The target is an immunity protein 72 domain-containing protein from Betaproteobacteria, possibly just one domain of it. Its binding site spans a loop near the start of the chain, neighbouring strands and loops, and short helical stretches.

Target sequence: MQKLFIPSLGTELKLAQDWYFMLHDEHRNATLVELLTAEGLLGPRKLANEEDAGEPWAEYCFDARLPAGATLKLDRIYIRKNQGDFDSVTFHLKGAKVPSRTEVRKGVAIGAGGREEFSYERKIPSRGVRFWVRLDDANNIHFE

Starting binder, a 73-residue minibinder: QYFGLPPGNHWNLLAMARTLRQVKNEHPERAHAIAEAEAEEEGEDEEEREERRRDPDAITVEALARLYAELYQ

Co-folded model of the target and the binder:
Amino acid sequence: MQKLFIPSLGTELKLAQDWYFMLHDEHRNATLVELLTAEGLLGPRKLANEEDAGEPWAEYCFDARLPAGATLKLDRIYIRKNQGDFDSVTFHLKGAKVPSRTEVRKGVAIGAGGREEFSYERKIPSRGVRFWVRLDDANNIHFE
Amino acid sequence: QYFGLPPGNHWNLLAMARTLRQVKNEHPERAHAIAEAEAEEEGEDEEEREERRRDPDAITVEALARLYAELYQ
């Protein structure tokens, strides 16, 4: 009987080939969406499932590409309750960061003279790139 | 069981998932208890919290691998 192979968390993979995958438009993927948009490696936003057009539960995604030589670090693998739902893998993209920025926020205070608007700055630090993909897409990785 | 990367330049996550899902489906009470224990773990990060919101019954491969080892050594 063959042994079950289970990847260790923290394992690093260097892509031997360009890797094409579906990147869901979901907040946990926002840093990779930002990075790949800037690099010209992200296709237009589309429905993840065409059957869901117009439905309130419709999910959106992009065709995405990471070039050969990119290094991924395995963070998590999840197995879903139902076979019809997709399992997922979460990676860090090593050596990649989205830049820090300063966000100007507006607040409102109510004082003796009524409503007053004020502005303040919020620093958003430089962030590493963490993203998840469907297990099917992760299964297609060819590494060195 | 083997941890790490398999020999060669490719891995078979689909075969792993089929095996671990079968274990989960054949032992639903144990799998449910493990999922609940993971939900109560201290130090849960944002990824884990969001994943639990999306699918409260999702189980990590690490947790299922422990169940597999307990059942089949």

All structures and binding effects here are computed, not measured. Each step makes substitutions in the incumbent, the best binder so far, and is compared with it.

Problem. In the binder, loop residue Asn9 forms a backbone hydrogen bond with target Phe143, and helical Leu14 rests against target Asp136 and Asn139. Would N9G/L14Y be predicted to bind more weakly or more strongly?

Solution. Probably neither, so the starting design stays. Gly9 keeps the bond, which needs no side chain. Tyr14 adds contact with target Leu135 and a hydrogen bond to Asp136, without evident benefit.

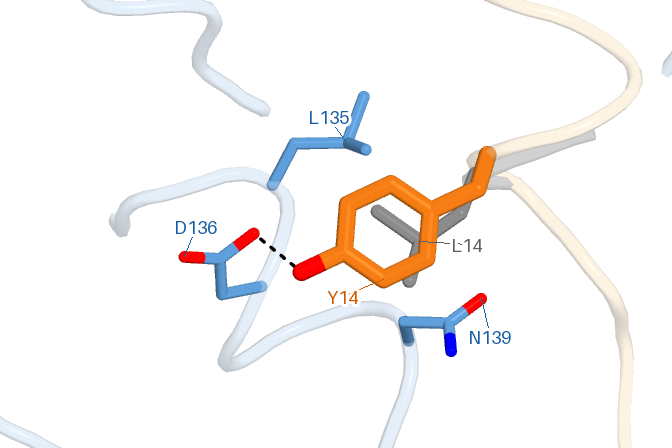
L14Y beside target Leu135, Asp136 and Asn139, with the old side chain gray, the new one orange and target residues blue. Each close-up shows one of several predicted models, with close polar atoms joined by dashes; the text goes by what most predictions agree on, which may be fewer bonds.

Problem. Binder Met16, in the first helix, nestles against target Leu4, Ile6 and Ile77. Glu51, in the third, forms salt bridges with target Arg28 and Arg80. Claim: M16F/E51A is a better binder. Agree or disagree?

Solution. Disagree; predicted binding is far worse, and the variant cannot be placed reliably on the target. A rigid ring may not fit where flexible methionine does, and alanine cannot form salt bridges. Either could be responsible.

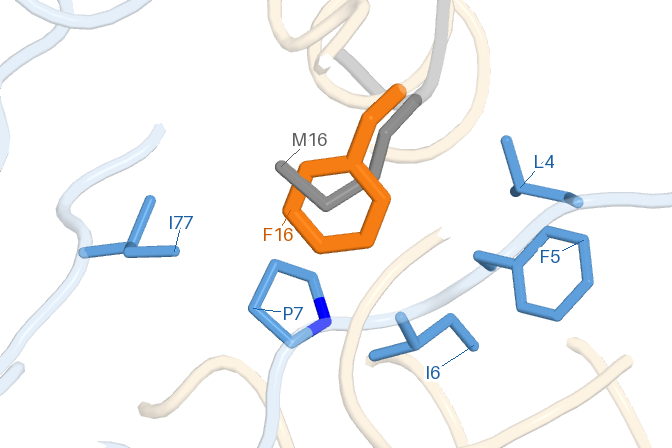
M16F with target Leu4, Ile6 and Ile77.

Problem. Binder Glu48, in the third helix, forms a salt bridge with target Arg76. Does E48A leave binding intact?

Solution. Yes, and predicted binding improves, making this the incumbent. Ala48 only grazes target Arg76 and Tyr78, so contacts do not explain the gain. Alanine may steady the helix or ease crowding among its acidic residues.

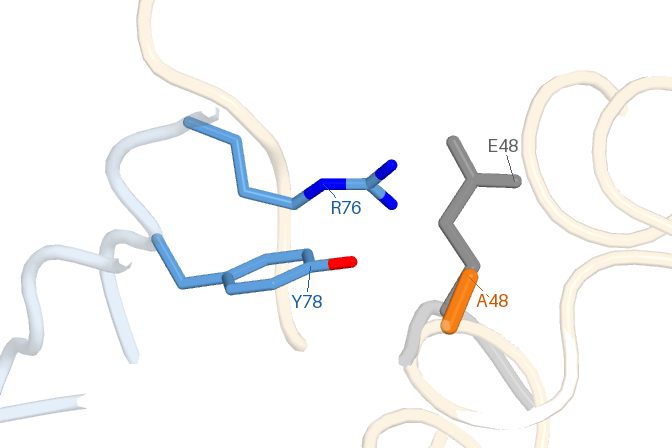
E48A with target Arg76 and Tyr78.

Problem. Binder Glu47 lies against target Arg28 and Arg130, while Glu51 pairs with target Arg28 and Arg80. If E47D/E51R were the only difference, would binding remain the same?

Solution. Yes, the prediction is about level, and the incumbent stays. Asp47 bridges to target Arg28 and hydrogen-bonds to Thr90. Arg51 faces like charges but touches target Tyr78 and Trp132 and bonds to Ser88, which may compensate. The Glu51 bridges seem replaceable, casting more suspicion on M16F in the earlier pair.

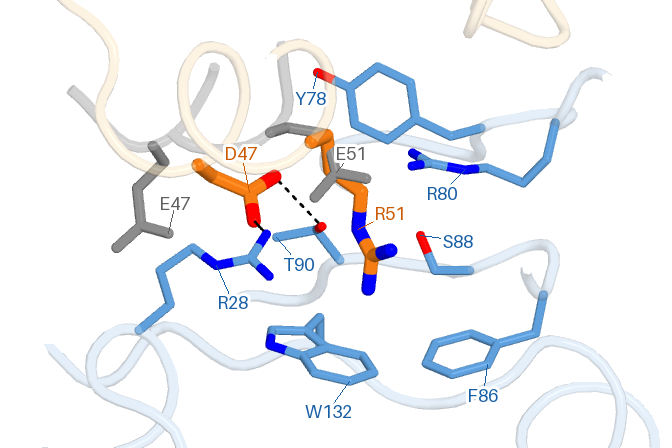
E47D/E51R with target Arg28, Tyr78, Arg80, Ser88, Thr90 and Trp132.

Problem. In the binder's third helix, Arg52 brushes target Tyr78, and Arg54 pairs with target Glu26 while lying near the positive Arg28. Would R52F/R54Y bind more weakly or more strongly?

Solution. Roughly equally, by prediction, so neither is kept. Phe52 finds no lasting partner and Tyr54 only skims target Phe86. Losing an attraction and a repulsion together may cancel out.

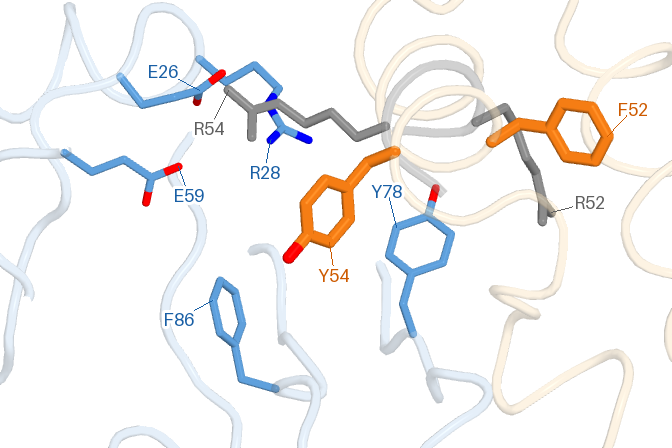
R52F/R54Y with target Glu26, Arg28, Tyr78 and Phe86.

Problem. Binder Leu5, in the opening loop, touches target Thr11, Leu13 and Phe143. Tyr72, in the fourth helix, has no regular partner. Claim: L5M/Y72M is a better binder. Agree or disagree?

Solution. Disagree; it is computed to be about equal and is set aside. Met5 still meets target Leu13 and Phe143, plausibly because it is similarly nonpolar, and Met72 remains unengaged.

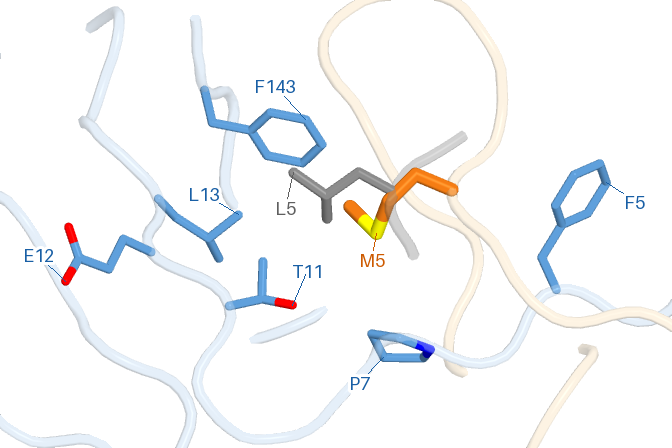
L5M with target Thr11, Leu13 and Phe143.

Problem. Binder Ile59, in a loop, makes a backbone hydrogen bond with target Ile79. Does I59V leave binding intact?

Solution. Yes, predicted binding is essentially untouched, and the incumbent stands. Val59 makes the same bond, which presumably needs none of isoleucine's extra length.

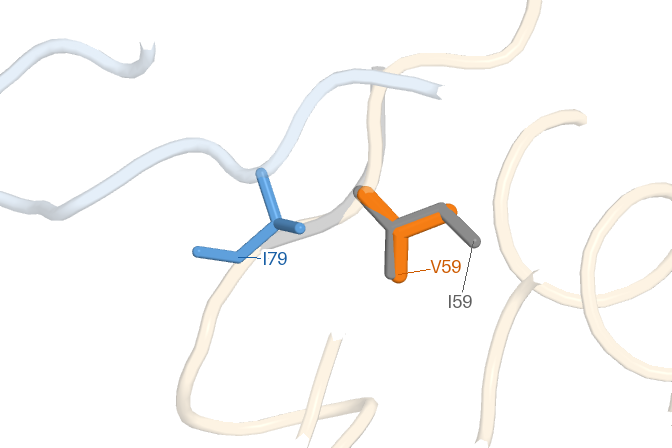
I59V with target Ile79.

Problem. Binder Ala65, in the fourth helix, only just reaches target Ile6. With A65V as the sole difference, would binding remain the same?

Solution. Yes, as modelled, so Ala65 stays. Valine sits more fully against target Ile6, but binder Tyr68 loses touch with target Leu4 and other contacts lapse, perhaps offsetting the gain.

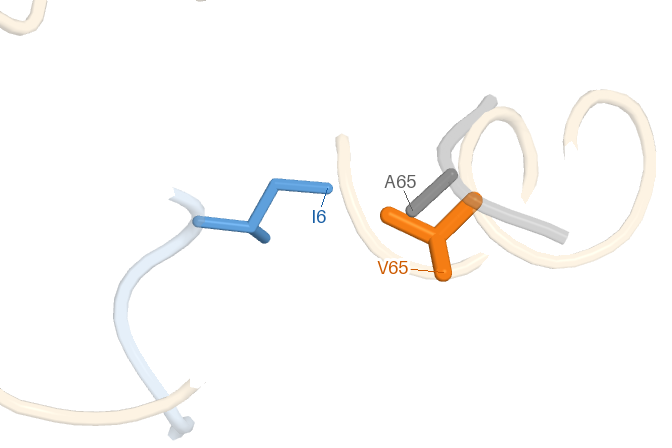
A65V with target Ile6.

Problem. Two binder loop residues change: Tyr2, whose backbone bonds to target Ile6, and Ala58, which rests on target Arg80. Would Y2L/A58Y bind more weakly or more strongly?

Solution. More strongly, the prediction says, and both are carried forward. Leu2 keeps the backbone bond and adds nonpolar contact with target Leu4 and Ile6, while Tyr58 lies against target Tyr78. Binder Leu20 also gains target Ile6 and Ile79. Fuller hydrophobic packing is a likely cause, though neither substitution is isolated.

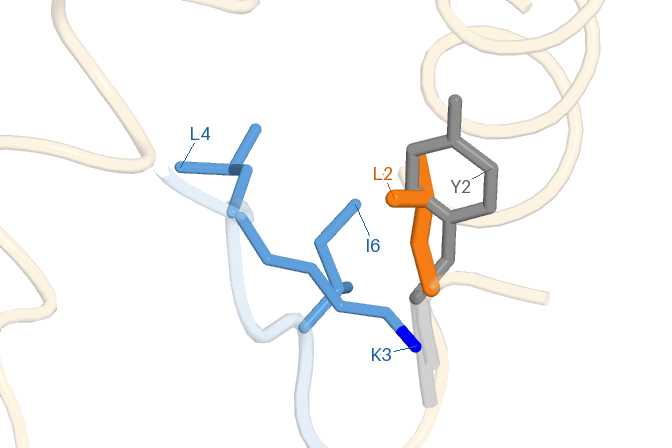
Y2L with target Lys3, Leu4 and Ile6.

Problem. Binder Leu5 touches target Thr11, Leu13 and Phe143, while Lys24, in the first helix, now has no stable contact. Claim: L5P/K24Y is a better binder. Agree or disagree?

Solution. Disagree; predicted binding is about equal, and the pair is not adopted. Tyr24 settles against target Arg80 and Lys81. Pro5 gives up leucine's packing, but binder Gly4 gains backbone bonding to target Ser8. Gains and losses may balance.

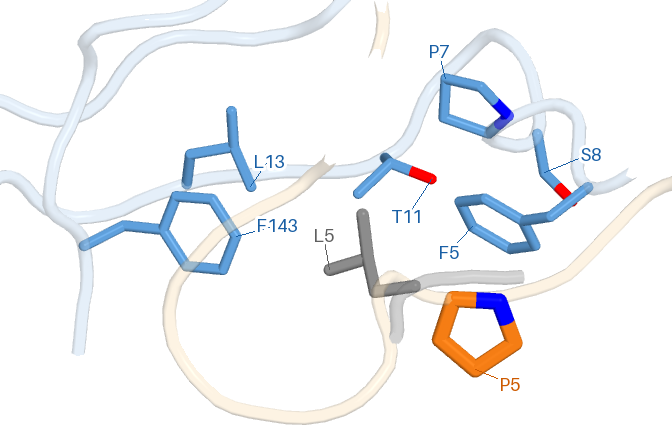
L5P with target Phe5, Ser8, Thr11, Leu13 and Phe143.

Problem. Neither binder Lys24 nor Arg53, in the third helix, holds a lasting target contact. Does K24Y/R53E leave binding intact?

Solution. Yes, and it is predicted to improve it, giving a new incumbent. Tyr24 again lies against target Arg80 and Lys81, whose long side chains offer surface for a ring. Glu53 finds no partner, but removing positive charge may suit this basic face. The credit cannot be divided.

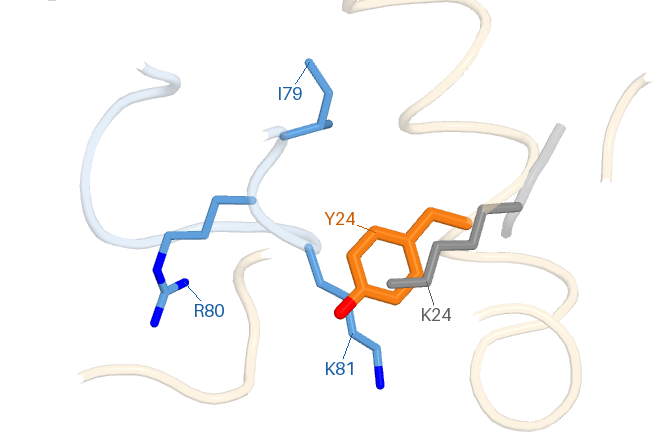
K24Y with target Ile79, Arg80 and Lys81.

Problem. In the binder's fourth helix, Glu62 rests on target Leu9 and Ala65 grazes target Ile6. If E62Y/A65Q were the only difference, would binding remain the same?

Solution. No, it is expected to decrease, and the pair is dropped. Tyr62 touches target Ile6 and Leu9 and bonds to the Pro7 backbone, while Gln65 also reaches Ile6. Binder Val61, however, loses that isoleucine, so the larger newcomers may disturb existing packing.

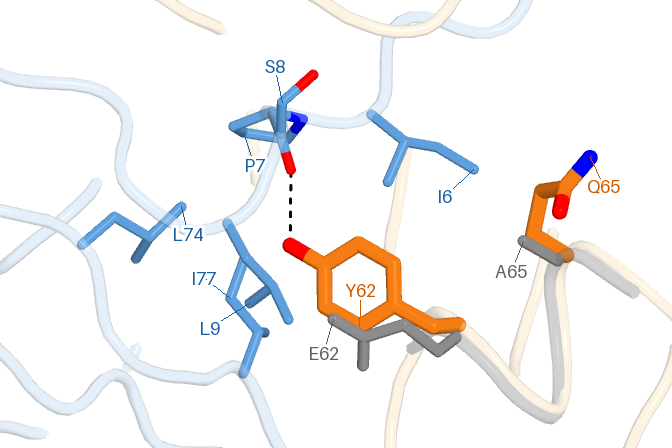
E62Y/A65Q with target Ile6, Pro7 and Leu9.

Problem. Binder Arg21, in the first helix, touches target Ile79, bonds to the Arg80 backbone and forms a salt bridge with Asp87. Binder Glu50 hydrogen-bonds to target His27. Would R21I/E50Y bind more weakly or more strongly?

Solution. Far more weakly, by prediction, so the incumbent stays. Ile21 retains only the contact with target Ile79, and Tyr50 has no steady partner. The lost polar bonds probably matter, though both substitutions remove some.

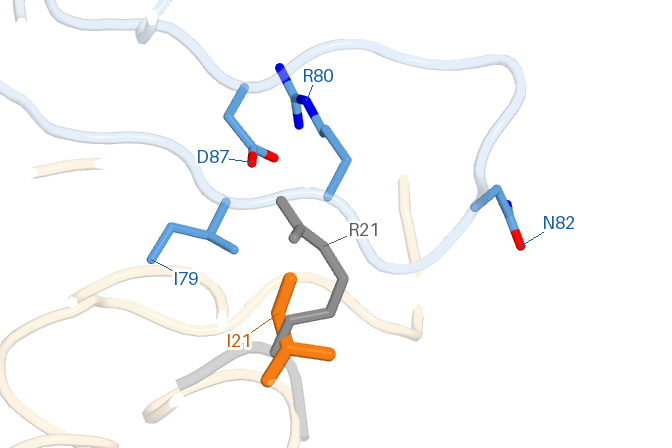
R21I with target Ile79, Arg80 and Asp87.

Problem. Binder Tyr24 lies against target Arg80 and Lys81, and Glu62 against target Leu9. Claim: Y24F/E62Q is a better binder. Agree or disagree?

Solution. Disagree; it is predicted to bind worse and is discarded. Phe24 keeps the same partners, while Gln62 mostly slips off target Leu9. Both variants lacking Glu62 fare worse, hinting that it matters, but the missing tyrosine hydroxyl could also contribute.

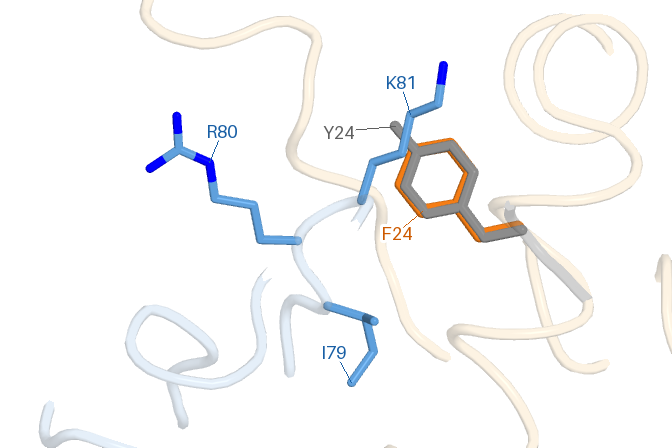
Y24F with target Ile79, Arg80 and Lys81.

Problem. Binder Leu5 now only skims target Phe5, Pro7, Thr11 and Leu13. Tyr58 touches target Tyr78, Arg80 and Phe86, bonding to the Phe86 backbone. Does L5P/Y58A leave binding intact?

Solution. Yes, and computed binding improves, so this becomes the incumbent. Ala58 still reaches target Tyr78 and Arg80. Pro5 makes little contact, but binder Gly4 again bonds to target Ser8. Proline may shape the loop favorably, now with little leucine packing to sacrifice. Its earlier pairing was neutral, however, and the return to alanine may contribute.

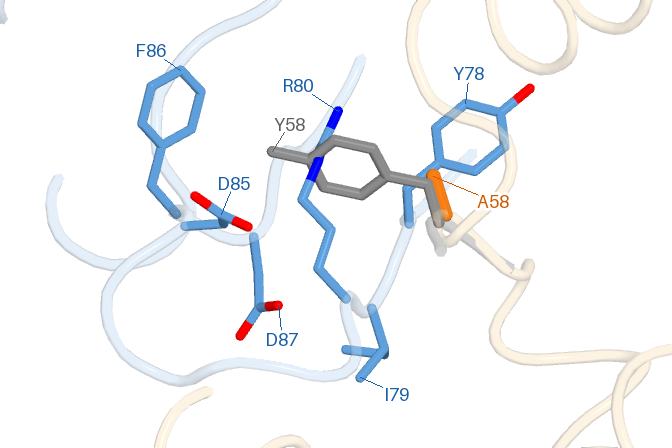
Y58A with target Tyr78, Arg80 and Phe86.

Problem. Binder Asn9 now just brushes target Phe143, while Arg54 rests on target Arg28, close to its charge and that of Arg80. With N9F/R54W as the only difference, would binding remain the same?

Solution. No, a decrease is predicted, and neither is kept. Phe9 makes a backbone bond with target Phe143, but Trp54 hardly reaches target Arg28. Binder Leu2 and Phe3 also lose their hold on target Leu4 and Ile6. The bulky rings apparently offer little in return.

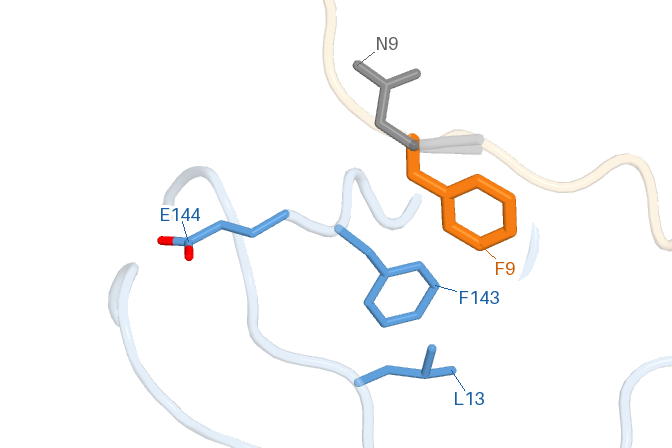
N9F with target Leu13, Phe143 and Glu144.

Problem. Binder Asn9 brushes target Phe143, and loop residue Asp57 skims target Ile79, Arg80 and Lys81. Would N9L/D57P bind more weakly or more strongly?

Solution. Probably neither; the predictions are similar and the incumbent holds. Leu9 bonds to the backbone of target Phe143 and touches it and Glu144, while Pro57 grazes target Ile79. Binder Leu2 and Phe3 lose the same contacts as in the previous step, so that loss alone is unlikely to explain the earlier decline.

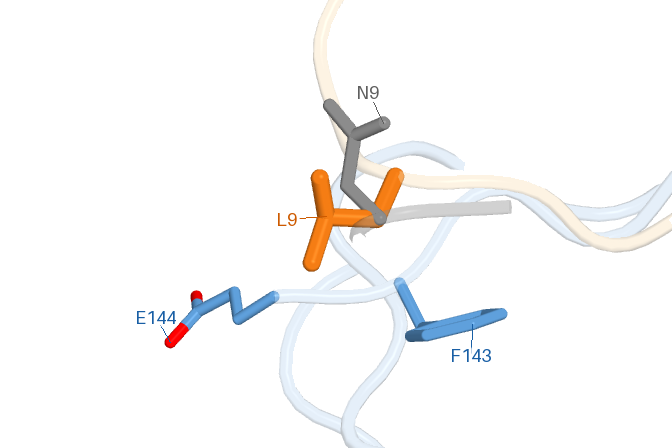
N9L with target Phe143 and Glu144.

Problem. Binder Leu2 touches target Leu4 and bonds to the Ile6 backbone, while Tyr24 lies against target Arg80 and Lys81. Claim: L2F/Y24W is a better binder. Agree or disagree?

Solution. Disagree; predicted binding is far worse, and the pair is rejected. Phe2 keeps leucine's contacts and Trp24 adds target Ile79, yet binder Ala17, Arg21 and Asn25 each lose an interaction. The larger ring may shift the first helix, but the contacts do not explain so steep a fall.

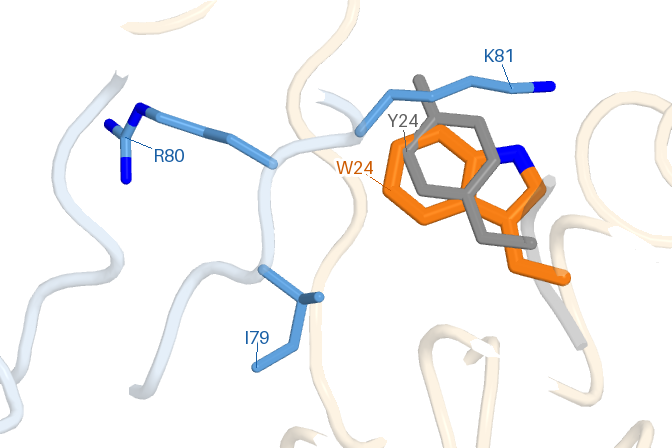
Y24W with target Ile79, Arg80 and Lys81.

Problem. Binder Pro7, in the opening loop, rests on target Phe5. Does P7A leave binding intact?

Solution. Yes, predicted binding hardly changes, and Pro7 stays. Ala7 has no lasting contact, suggesting that this one contributes little.

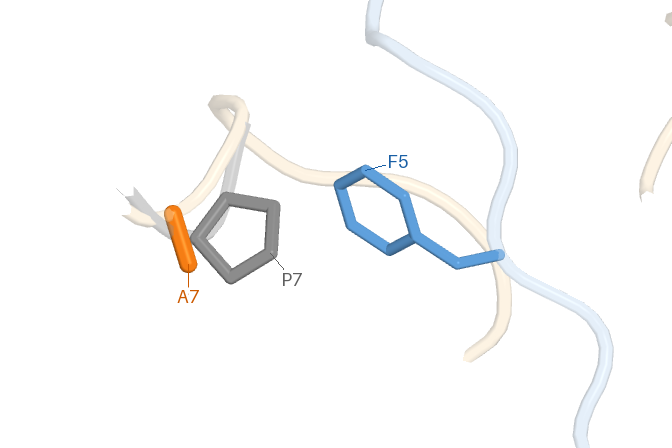
P7A with target Phe5.

The best design overall carries Y2L/L5P/K24Y/E48A/R53E. It is predicted to bind far better than the start, with a confidently modelled interface.

Its sequence: QLFGPPPGNHWNLLAMARTLRQVYNEHPERAHAIAEAEAEEEGEDEEAREERERDPDAITVEALARLYAELYQ

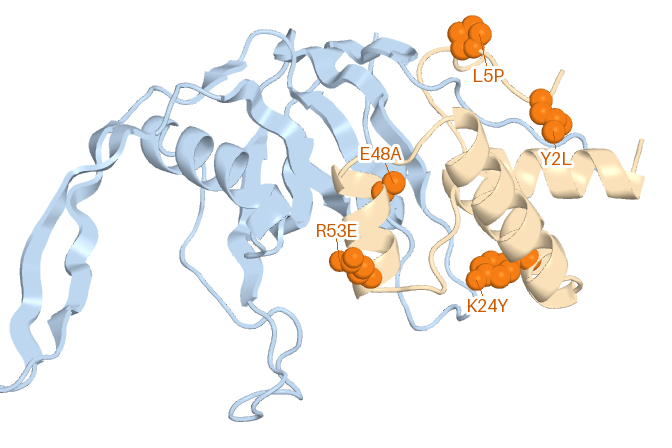
The final complex, with the target pale blue, the binder pale orange and side chains that differ from the start shown as orange spheres.

The predictions favor a binder with a hydrophobic core to its interface. Binder Leu2, Met16, Leu20 and Val61 cover the patch formed by target Leu4, Ile6, Ile77 and Ile79. Binder Trp11, Leu13 and Leu14 cover the region around target Leu135, Asn139 and Phe143. Backbone bonds tie binder positions 2 and 4 to target Ile6 and Ser8, and positions 59 and 61 to target Ile79 and Ile77. Several of these binder residues, including Trp11 and Val61, are never varied, so their importance is inferred from contacts alone.

Around that core, the predictions favor arginine at binder position 21 to reach target Asp87, tyrosine at 24 against target Arg80 and Lys81, and glutamate at 50 and 62. They also favor proline at 5, alanine at 48 and 58, and glutamate at 53. Only Ala48 is shown to help on its own, and it does so while giving up a salt bridge.

Variants fare worst when they put phenylalanine at binder position 16, enlarge positions 2 and 24 together, or remove the polar bonds at 21 and 50. Each verdict comes from a paired substitution, but together they suggest avoiding extra bulk where side chains already fit and preserving the polar links beside the hydrophobic core.